Talking through a minibinder for Excinuclease ABC subunit A, substitution by substitution

Our target is Excinuclease ABC subunit A from Caulobacteraceae, and the sequence shown may be only one domain of it: MPLALIVALAPSVSTTALAAGRDDRINFPVADVLNNPEFKDKLPAGVRFYFGSQKGRVSKTLGETHTNKKTNAFKKSDKTACEWAMLSALIAIGEDARSRGGNAVVGIKSNYKGDETVSNDTYVCGAGGIMAGVALKGTVAVVR

The binder is a minibinder of 64 residues, and this is where it starts: VNEGEAFDSSDDDFDLLQEAYATGDRDLLRQAIAAAEEMAREDPENAGNWRDAARILRERLREV

The two are predicted to dock like this:
Amino acid sequence: MPLALIVALAPSVSTTALAAGRDDRINFPVADVLNNPEFKDKLPAGVRFYFGSQKGRVSKTLGETHTNKKTNAFKKSDKTACEWAMLSALIAIGEDARSRGGNAVVGIKSNYKGDETVSNDTYVCGAGGIMAGVALKGTVAVVR
Amino acid sequence: VNEGEAFDSSDDDFDLLQEAYATGDRDLLRQAIAAAEEMAREDPENAGNWRDAARILRERLREV
């Protein structure tokens, strides 16, 4: 068969700040943040977090929530910096959920620099020499 | 249209801080320091982290 043109649908978005600083996209376990004893008292009380296709018993939804958090990564491992950024992101969406009368955020996915990644057990972190970043999207809900 | 993420200037600040630190350009370092200090006021949940970033950038500025 002669050439079939396969059109790449997404034009690549070239970063205008090419390689000026490191921004590695790393998948880290969500459990390392949610189950971290150091973070236990920092997470919003009474809020459950459901990633990707994880099922909660949703009785109603209260709208979309999103966050984009950055943290200092200087002299920290990528994992440590990313866990603090993820903690900050979870606090933000969890407090937003509580403010709307919700007790959960469902359908959570990563949205780092606009790139959506759906995973039940990982989040995406952008790690560099001085900063790390985590962005999340989800739906505020009431679960039983 | 959501107020929290409609204009994501924090990604631009992230990239500025990374570039300034990596290159050591004095003008970029001054801009990055000012941006980090502004973010400490605008993002109180992470103000300590932004202030630490500003301090680190000032240390780098003294080295270059």

Everything here, structures and outcomes alike, comes from computation; nothing has been measured at the bench.

Let's look at the site. On the target, strand residues H66 to N72 run alongside a second stretch containing G126, M131, A132 and G133. Loops supply R22, D23, F74, Y112, K113 and the run G128, G129, I130. So the surface offers three things: positive charge at K69, K70 and K113, a greasy patch around F74, I130 and M131, and exposed backbone along the glycine loop.

The starting binder meets this mostly with helix 1. Its D11 and D15 form salt bridges with K70 and K113, although D15 also sits near the like-charged D23. F14 covers K70, K113, M131 and A132, and L17 touches M131. The side chain of Q18 hydrogen-bonds to the glycine-loop backbone. Y21, joined by I56 and L57 from helix 3, covers F74 and I130. Each candidate below is compared with the current lead, which at first is this starting design.

The first candidate combines F14D and E19V, and predicted affinity falls. Both residues are on helix 1. In the lead, F14 lies over K70, M131 and A132, while E19 touches A20 of the target. With both changed, the model no longer places the binder with confidence. A likely factor is that aspartate is too small and polar to replace the phenyl ring over M131, even with lysines nearby, but E19V changes too and the two can't be separated. The lead stays.

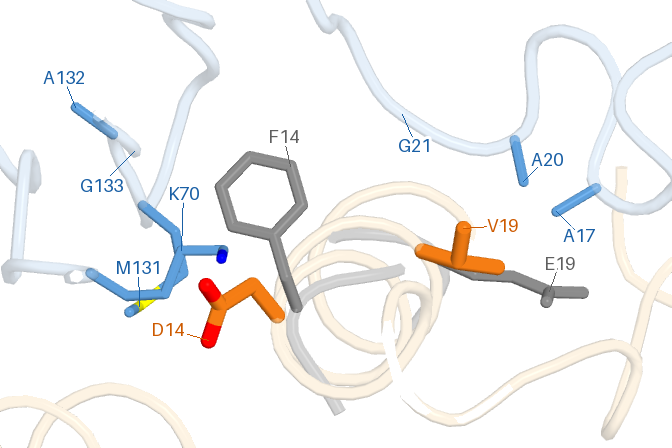
F14D and E19V laid onto the earlier design's pose, with the old side chains in gray, the new ones in orange and target residues including A20, K70 and M131 in blue. Here and below, any dashes link polar atoms that lie close in one sampled model; the text goes by what most predictions agree on, which may be fewer bonds.

Next come E5Q on helix 1 and E45L in the loop before helix 3. Predicted affinity is essentially unchanged. Neither position has a steady contact with the target before or after, which probably explains the flat result. The lead is kept as it was.

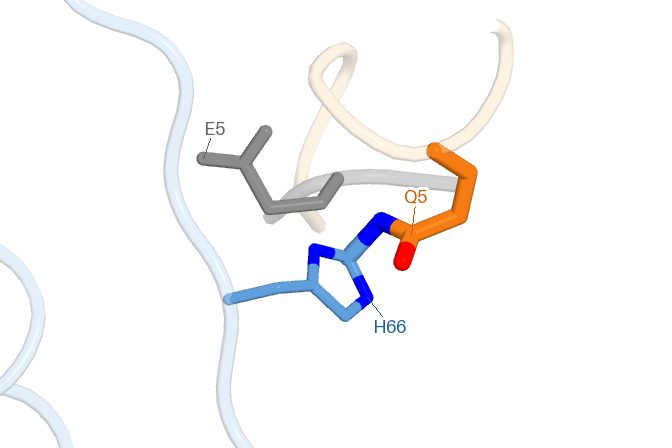
E5Q, with the old binder laid onto the new pose, near target residue H66.

The next candidate pairs N46R, in that same loop, with L57E on helix 3. Predicted affinity falls. N46 has no steady contact in this lead, while L57 rests against I130 of the target. The changed binder has no reliable predicted placement. Putting a charged glutamate against a greasy isoleucine may well contribute, though N46R could share the blame. We don't carry this one forward.

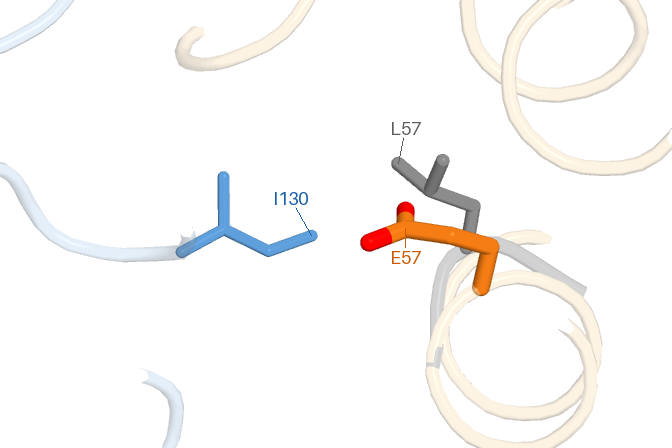
L57E laid onto the earlier design's pose, facing target residue I130.

Now a single substitution, Q18N, on helix 1. Predicted affinity rises, and this becomes the current lead. Q18 reaches the backbone of R22, G129, I130 and M131 through its side chain. N18 is one carbon shorter; it keeps the hydrogen bonds to G129, I130 and M131 but gives up R22, along with contact to G21 and I130's side of the loop. Counting contacts would not have predicted a gain, so the reason stays open. What we can say is that the shorter amide still serves the glycine loop.

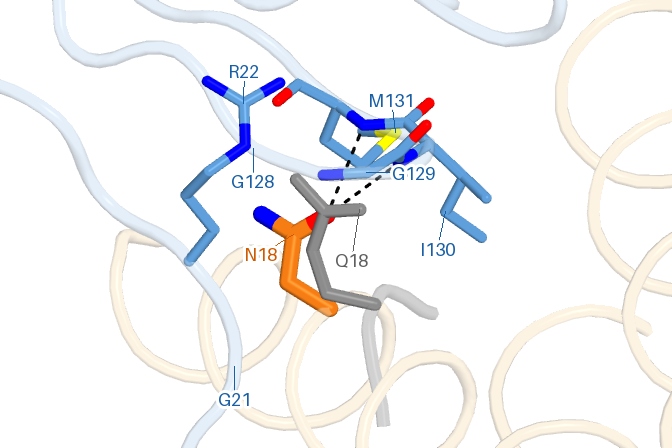
Q18N beside target residues R22, G128, G129, I130 and M131.

D15N is also a single substitution on helix 1, and with it predicted affinity falls. D15 has a salt bridge with K113 of the target and an uncomfortable neighbor in D23. N15 removes the clash of like charges but keeps only a hydrogen bond to K113. The inference is that losing the attraction to the lysine costs more than relieving the repulsion gains. D15 stays in the lead.

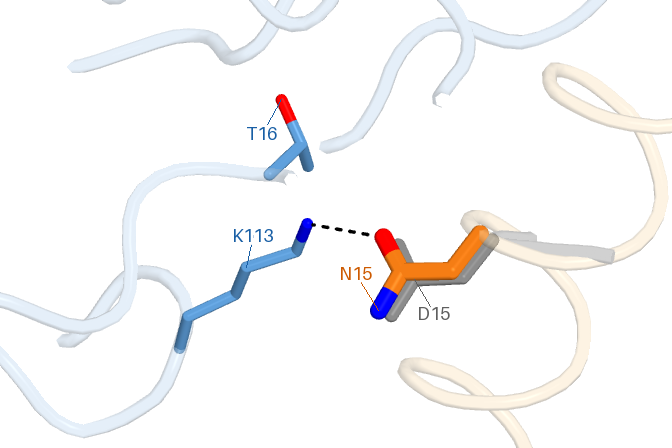
D15N beside target residues T16 and K113.

At the same position, the next candidate brings D15E together with S10D, both on helix 1. Predicted affinity falls sharply. S10 only grazes K70 in the lead, and D15 holds K113. The new pair leaves the model without a dependable pose. This is a puzzle, because both new side chains are negative and lysines are close by. The contacts don't explain the loss, and we can't say which substitution causes it. The lead is unchanged.

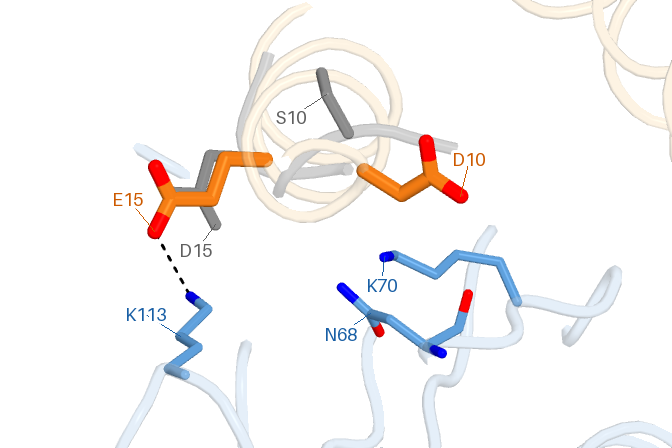
D15E and S10D beside target residues N68, K70 and K113.

Back to position 18, with N18D alone. Predicted affinity drops by a large margin. N18's amide side chain bonds to the backbone of G129, I130 and M131; with D18, confidence in the pose is gone. Aspartate is almost the same size as asparagine, so the likely culprit is its negative charge, in a spot where a neutral amide had been bonding to backbone. N18 remains.

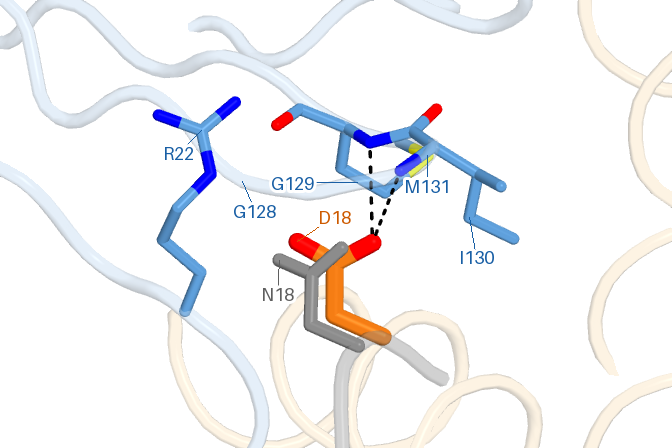
N18D beside target residues R22, G128, G129, I130 and M131.

The following candidate joins S10I on helix 1 with N49T at helix 3. Predicted affinity rises by a large margin, and this design takes over as the current lead. I10 still only brushes N68 and K70. T49 is more active: where N49 had no steady contact, the threonine side chain hydrogen-bonds to the backbone of K70 and touches K70 and T71. The whole pose shifts as well. E3 gains a hydrogen bond to H66, F7 reaches N68, F14 leaves D23 and K113, and N18 leaves M131. A new foothold on the K70 strand is a reasonable explanation, but the two substitutions arrive together and neither can claim the gain alone.

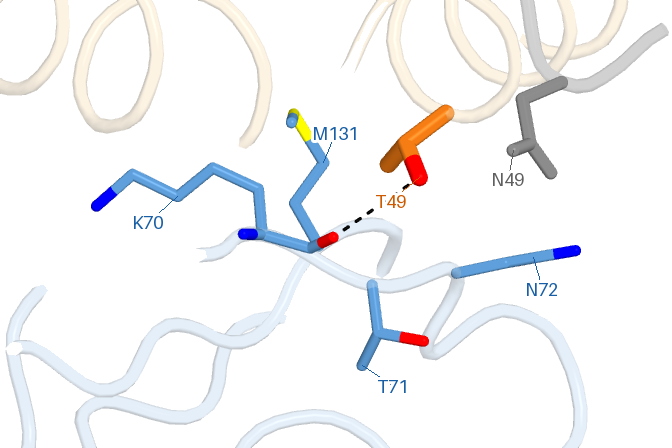
N49T beside target residues K70, T71, N72 and M131.

Then A6L and L17G, both on helix 1. Predicted affinity rises, and the lead changes again. Position 6 has no steady target contact with either residue. At position 17 we lose a leucine that lay against M131, and the glycine scarcely meets I130 or M131. Elsewhere, F7 adds T67, I10 settles on K70, and T49 reaches M131, while E45 loses its salt bridge with K69. Perhaps removing the leucine's bulk lets neighbors sit closer, but that is a guess, and the pair can't be untangled.

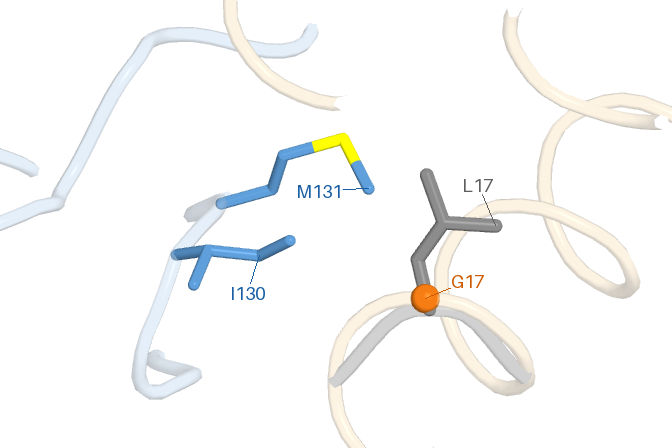
L17G beside target residues I130 and M131.

The next candidate has F14Q and Y21W, again on helix 1. Predicted affinity stays about level. F14 now lies over K70, M131, A132 and G133. Q14 keeps K70 and M131, drops the other two, and gains hydrogen bonds to K70 and Y112. W21 covers F74 and I130 just as Y21 does. One plausible reading is that new polar contacts offset lost greasy ones, with an aromatic ring retained at 21. With no gain, the lead stands.

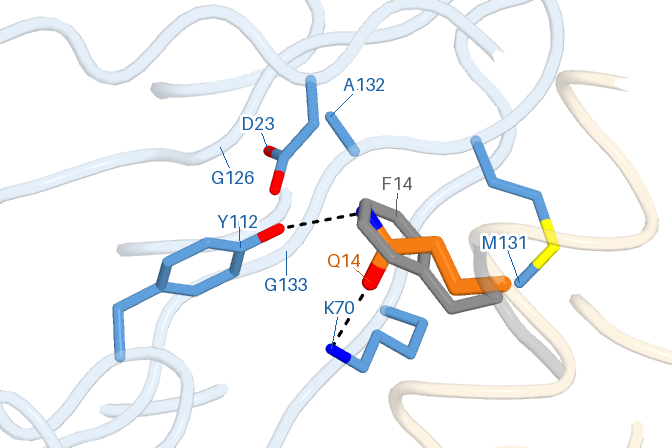
F14Q beside target residues K70, Y112, M131, A132 and G133.

Y21N on helix 1 now meets D52L on helix 3, and predicted affinity falls steeply. Y21 lies against F74 and I130, and D52 hydrogen-bonds to N72 of the target. The changed binder can't be placed with confidence. Asparagine lacks the ring that matches F74, and leucine can't make D52's hydrogen bond, so either loss could matter; the split is unknown. Both original residues stay.

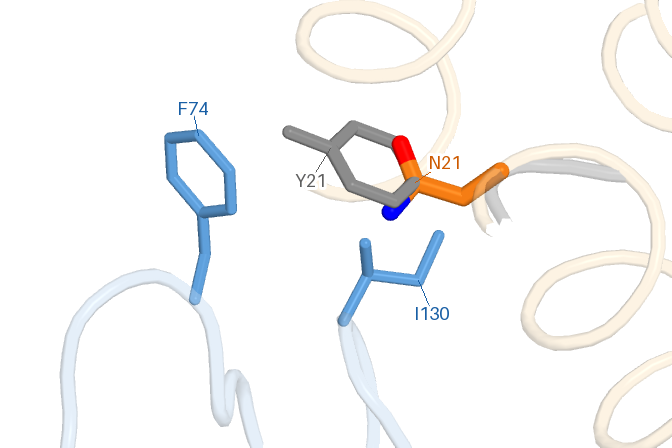
Y21N laid onto the earlier design's pose, facing target residues F74 and I130.

I10F on helix 1 comes with E45Y in the loop. Predicted affinity falls. I10 rests on K70, whereas F10 hardly meets it. At 45 the binder's own backbone bonds to K69, and that survives the change to tyrosine. W50 picks up K70, but E3 loses its bond to H66. The weaker contact at 10 and the lost bond at E3 fit the drop, without proving which substitution is behind it. The lead is retained.

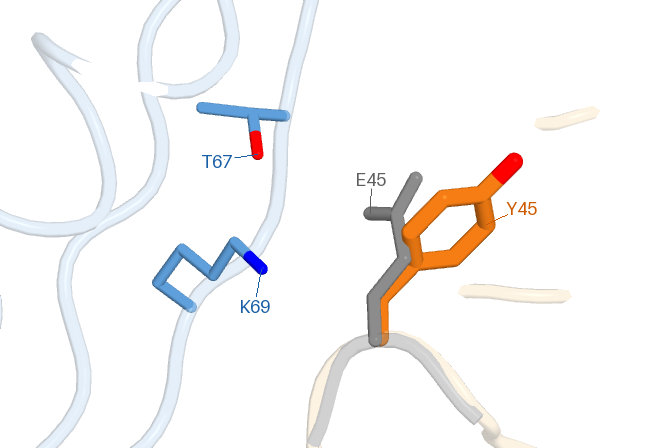
E45Y beside target residues T67 and K69.

F14H is tested by itself, and predicted affinity falls. Histidine keeps K70, M131 and A132, adds Y112, and hydrogen-bonds to K70 and to the backbone of M131. It loses G133, and T49 loses M131. On paper that looks like a fair exchange, so the contacts don't really account for the drop. F14 stays in place.

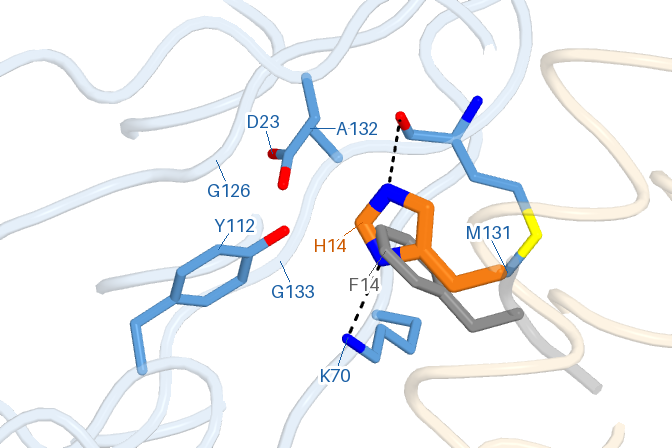
F14H beside target residues K70, Y112, M131, A132 and G133.

F7Q on helix 1 and W50I on helix 3 follow. Predicted affinity falls heavily. F7 covers H66, T67 and N68, and W50 lies against M131; after the change no trustworthy pose remains. Both substitutions remove an aromatic ring from the interface, which probably hurts, though we can't apportion the damage. The lead keeps both rings.

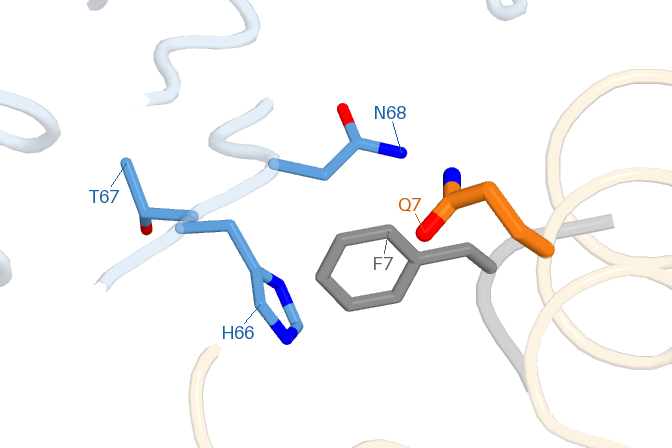
F7Q beside target residues H66, T67 and N68.

N18L returns to the glycine loop on its own. Predicted affinity falls by a wide margin. N18 touches G128 and bonds to the backbone of G129, I130 and M131. Leucine is close in size but can't hydrogen-bond through its side chain, and the model loses confidence in the pose. That missing polarity is the natural suspect. N18 is kept.

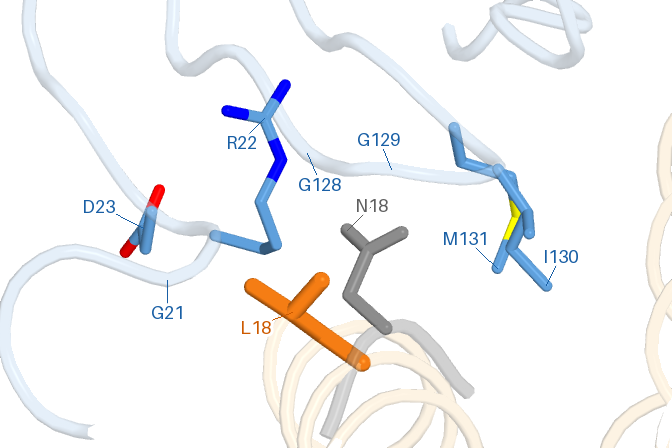
N18L laid onto the earlier design's pose, beside target residues G128, G129, I130 and M131.

F14I and N18T come as a pair, and predicted affinity falls far below the lead. I14 keeps K70 and M131 but loses A132 and G133. T18 touches only R22, with all three backbone bonds gone. F7 also leaves H66 and T67, and E3 loses its bond to H66, while E45 regains its salt bridge with K69. Losing the bonds at 18 is a likely part of the cost, but F14I is changed too. Neither is adopted.

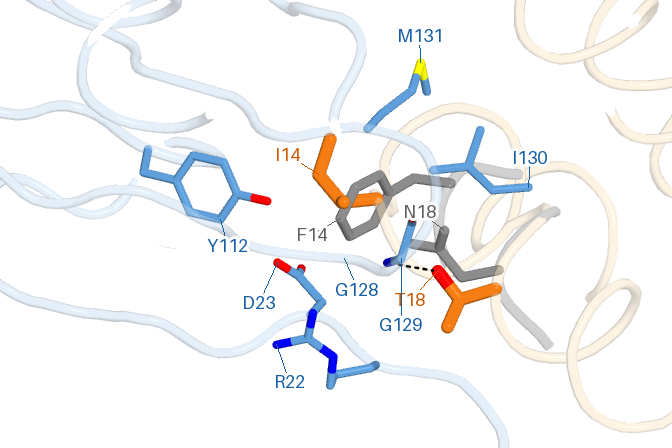
F14I and N18T, with the old binder laid onto the new pose, beside target residues R22, G128, G129, I130 and M131.

F14Q appears once more, now with Y21K, and predicted affinity falls far. The binder has no confident placement. Here we have a useful comparison: against this same lead, F14Q with Y21W held level. With Q14 shared, the difference lies at 21, where lysine does much worse than tryptophan. A flexible positive chain is probably a poor substitute for a ring over F74 and I130. The lead is not replaced.

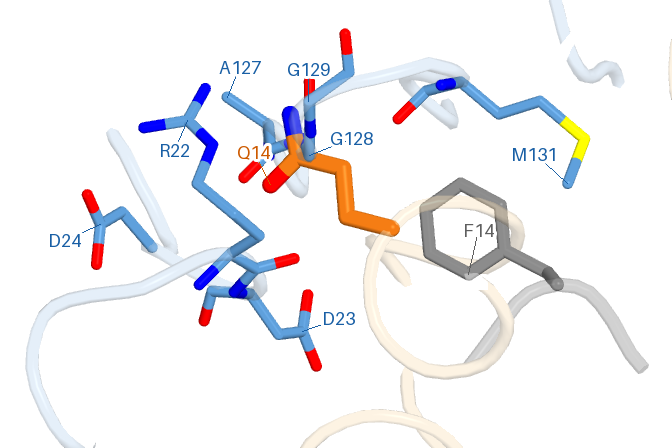
F14Q laid onto the earlier design's pose, beside target residues R22, G128, G129 and M131.

That leaves the design carrying Q18N, S10I, N49T, A6L and L17G as the best overall, with predicted affinity far above the start: VNEGELFDSIDDDFDLGNEAYATGDRDLLRQAIAAAEEMAREDPENAGTWRDAARILRERLREV

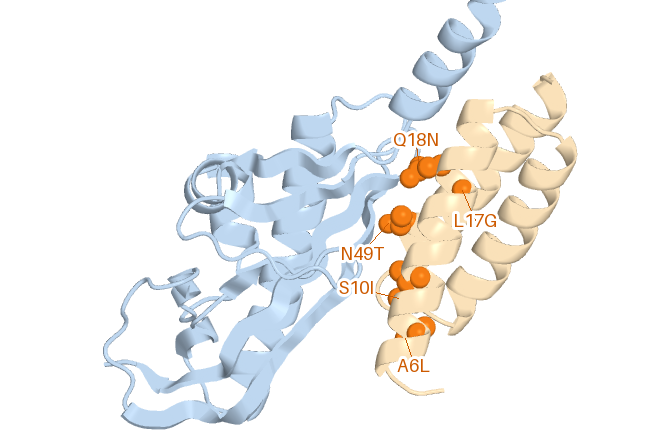
The whole final complex, with the target in pale blue, the binder in pale orange and the side chains that differ from the start as orange spheres.

So what does this target want, as far as the predictions go? At the glycine loop, they favor a short, neutral amide at 18: asparagine beats glutamine, while aspartate and leucine each fail alone. Over F74 and I130, they favor an aromatic ring at 21; tryptophan is tolerated alongside F14Q, and lysine is not. Facing K113, aspartate at 15 does better than asparagine, and glutamate did badly in company with S10D.

At 14, phenylalanine remains the safest choice. Histidine alone is worse, and glutamine holds level only beside Y21W. Along the H66 to N72 strand, keep the rings at F7 and W50, D52's hydrogen bond, and threonine at 49, remembering that each was tested only in a pair. Isoleucine at 10 and glycine at 17 also arrived with partners, so treat them as promising rather than proven. Above all, the predictions warn against putting charge where the target offers greasy side chains or loop backbone, and against giving up rings that already cover the surface.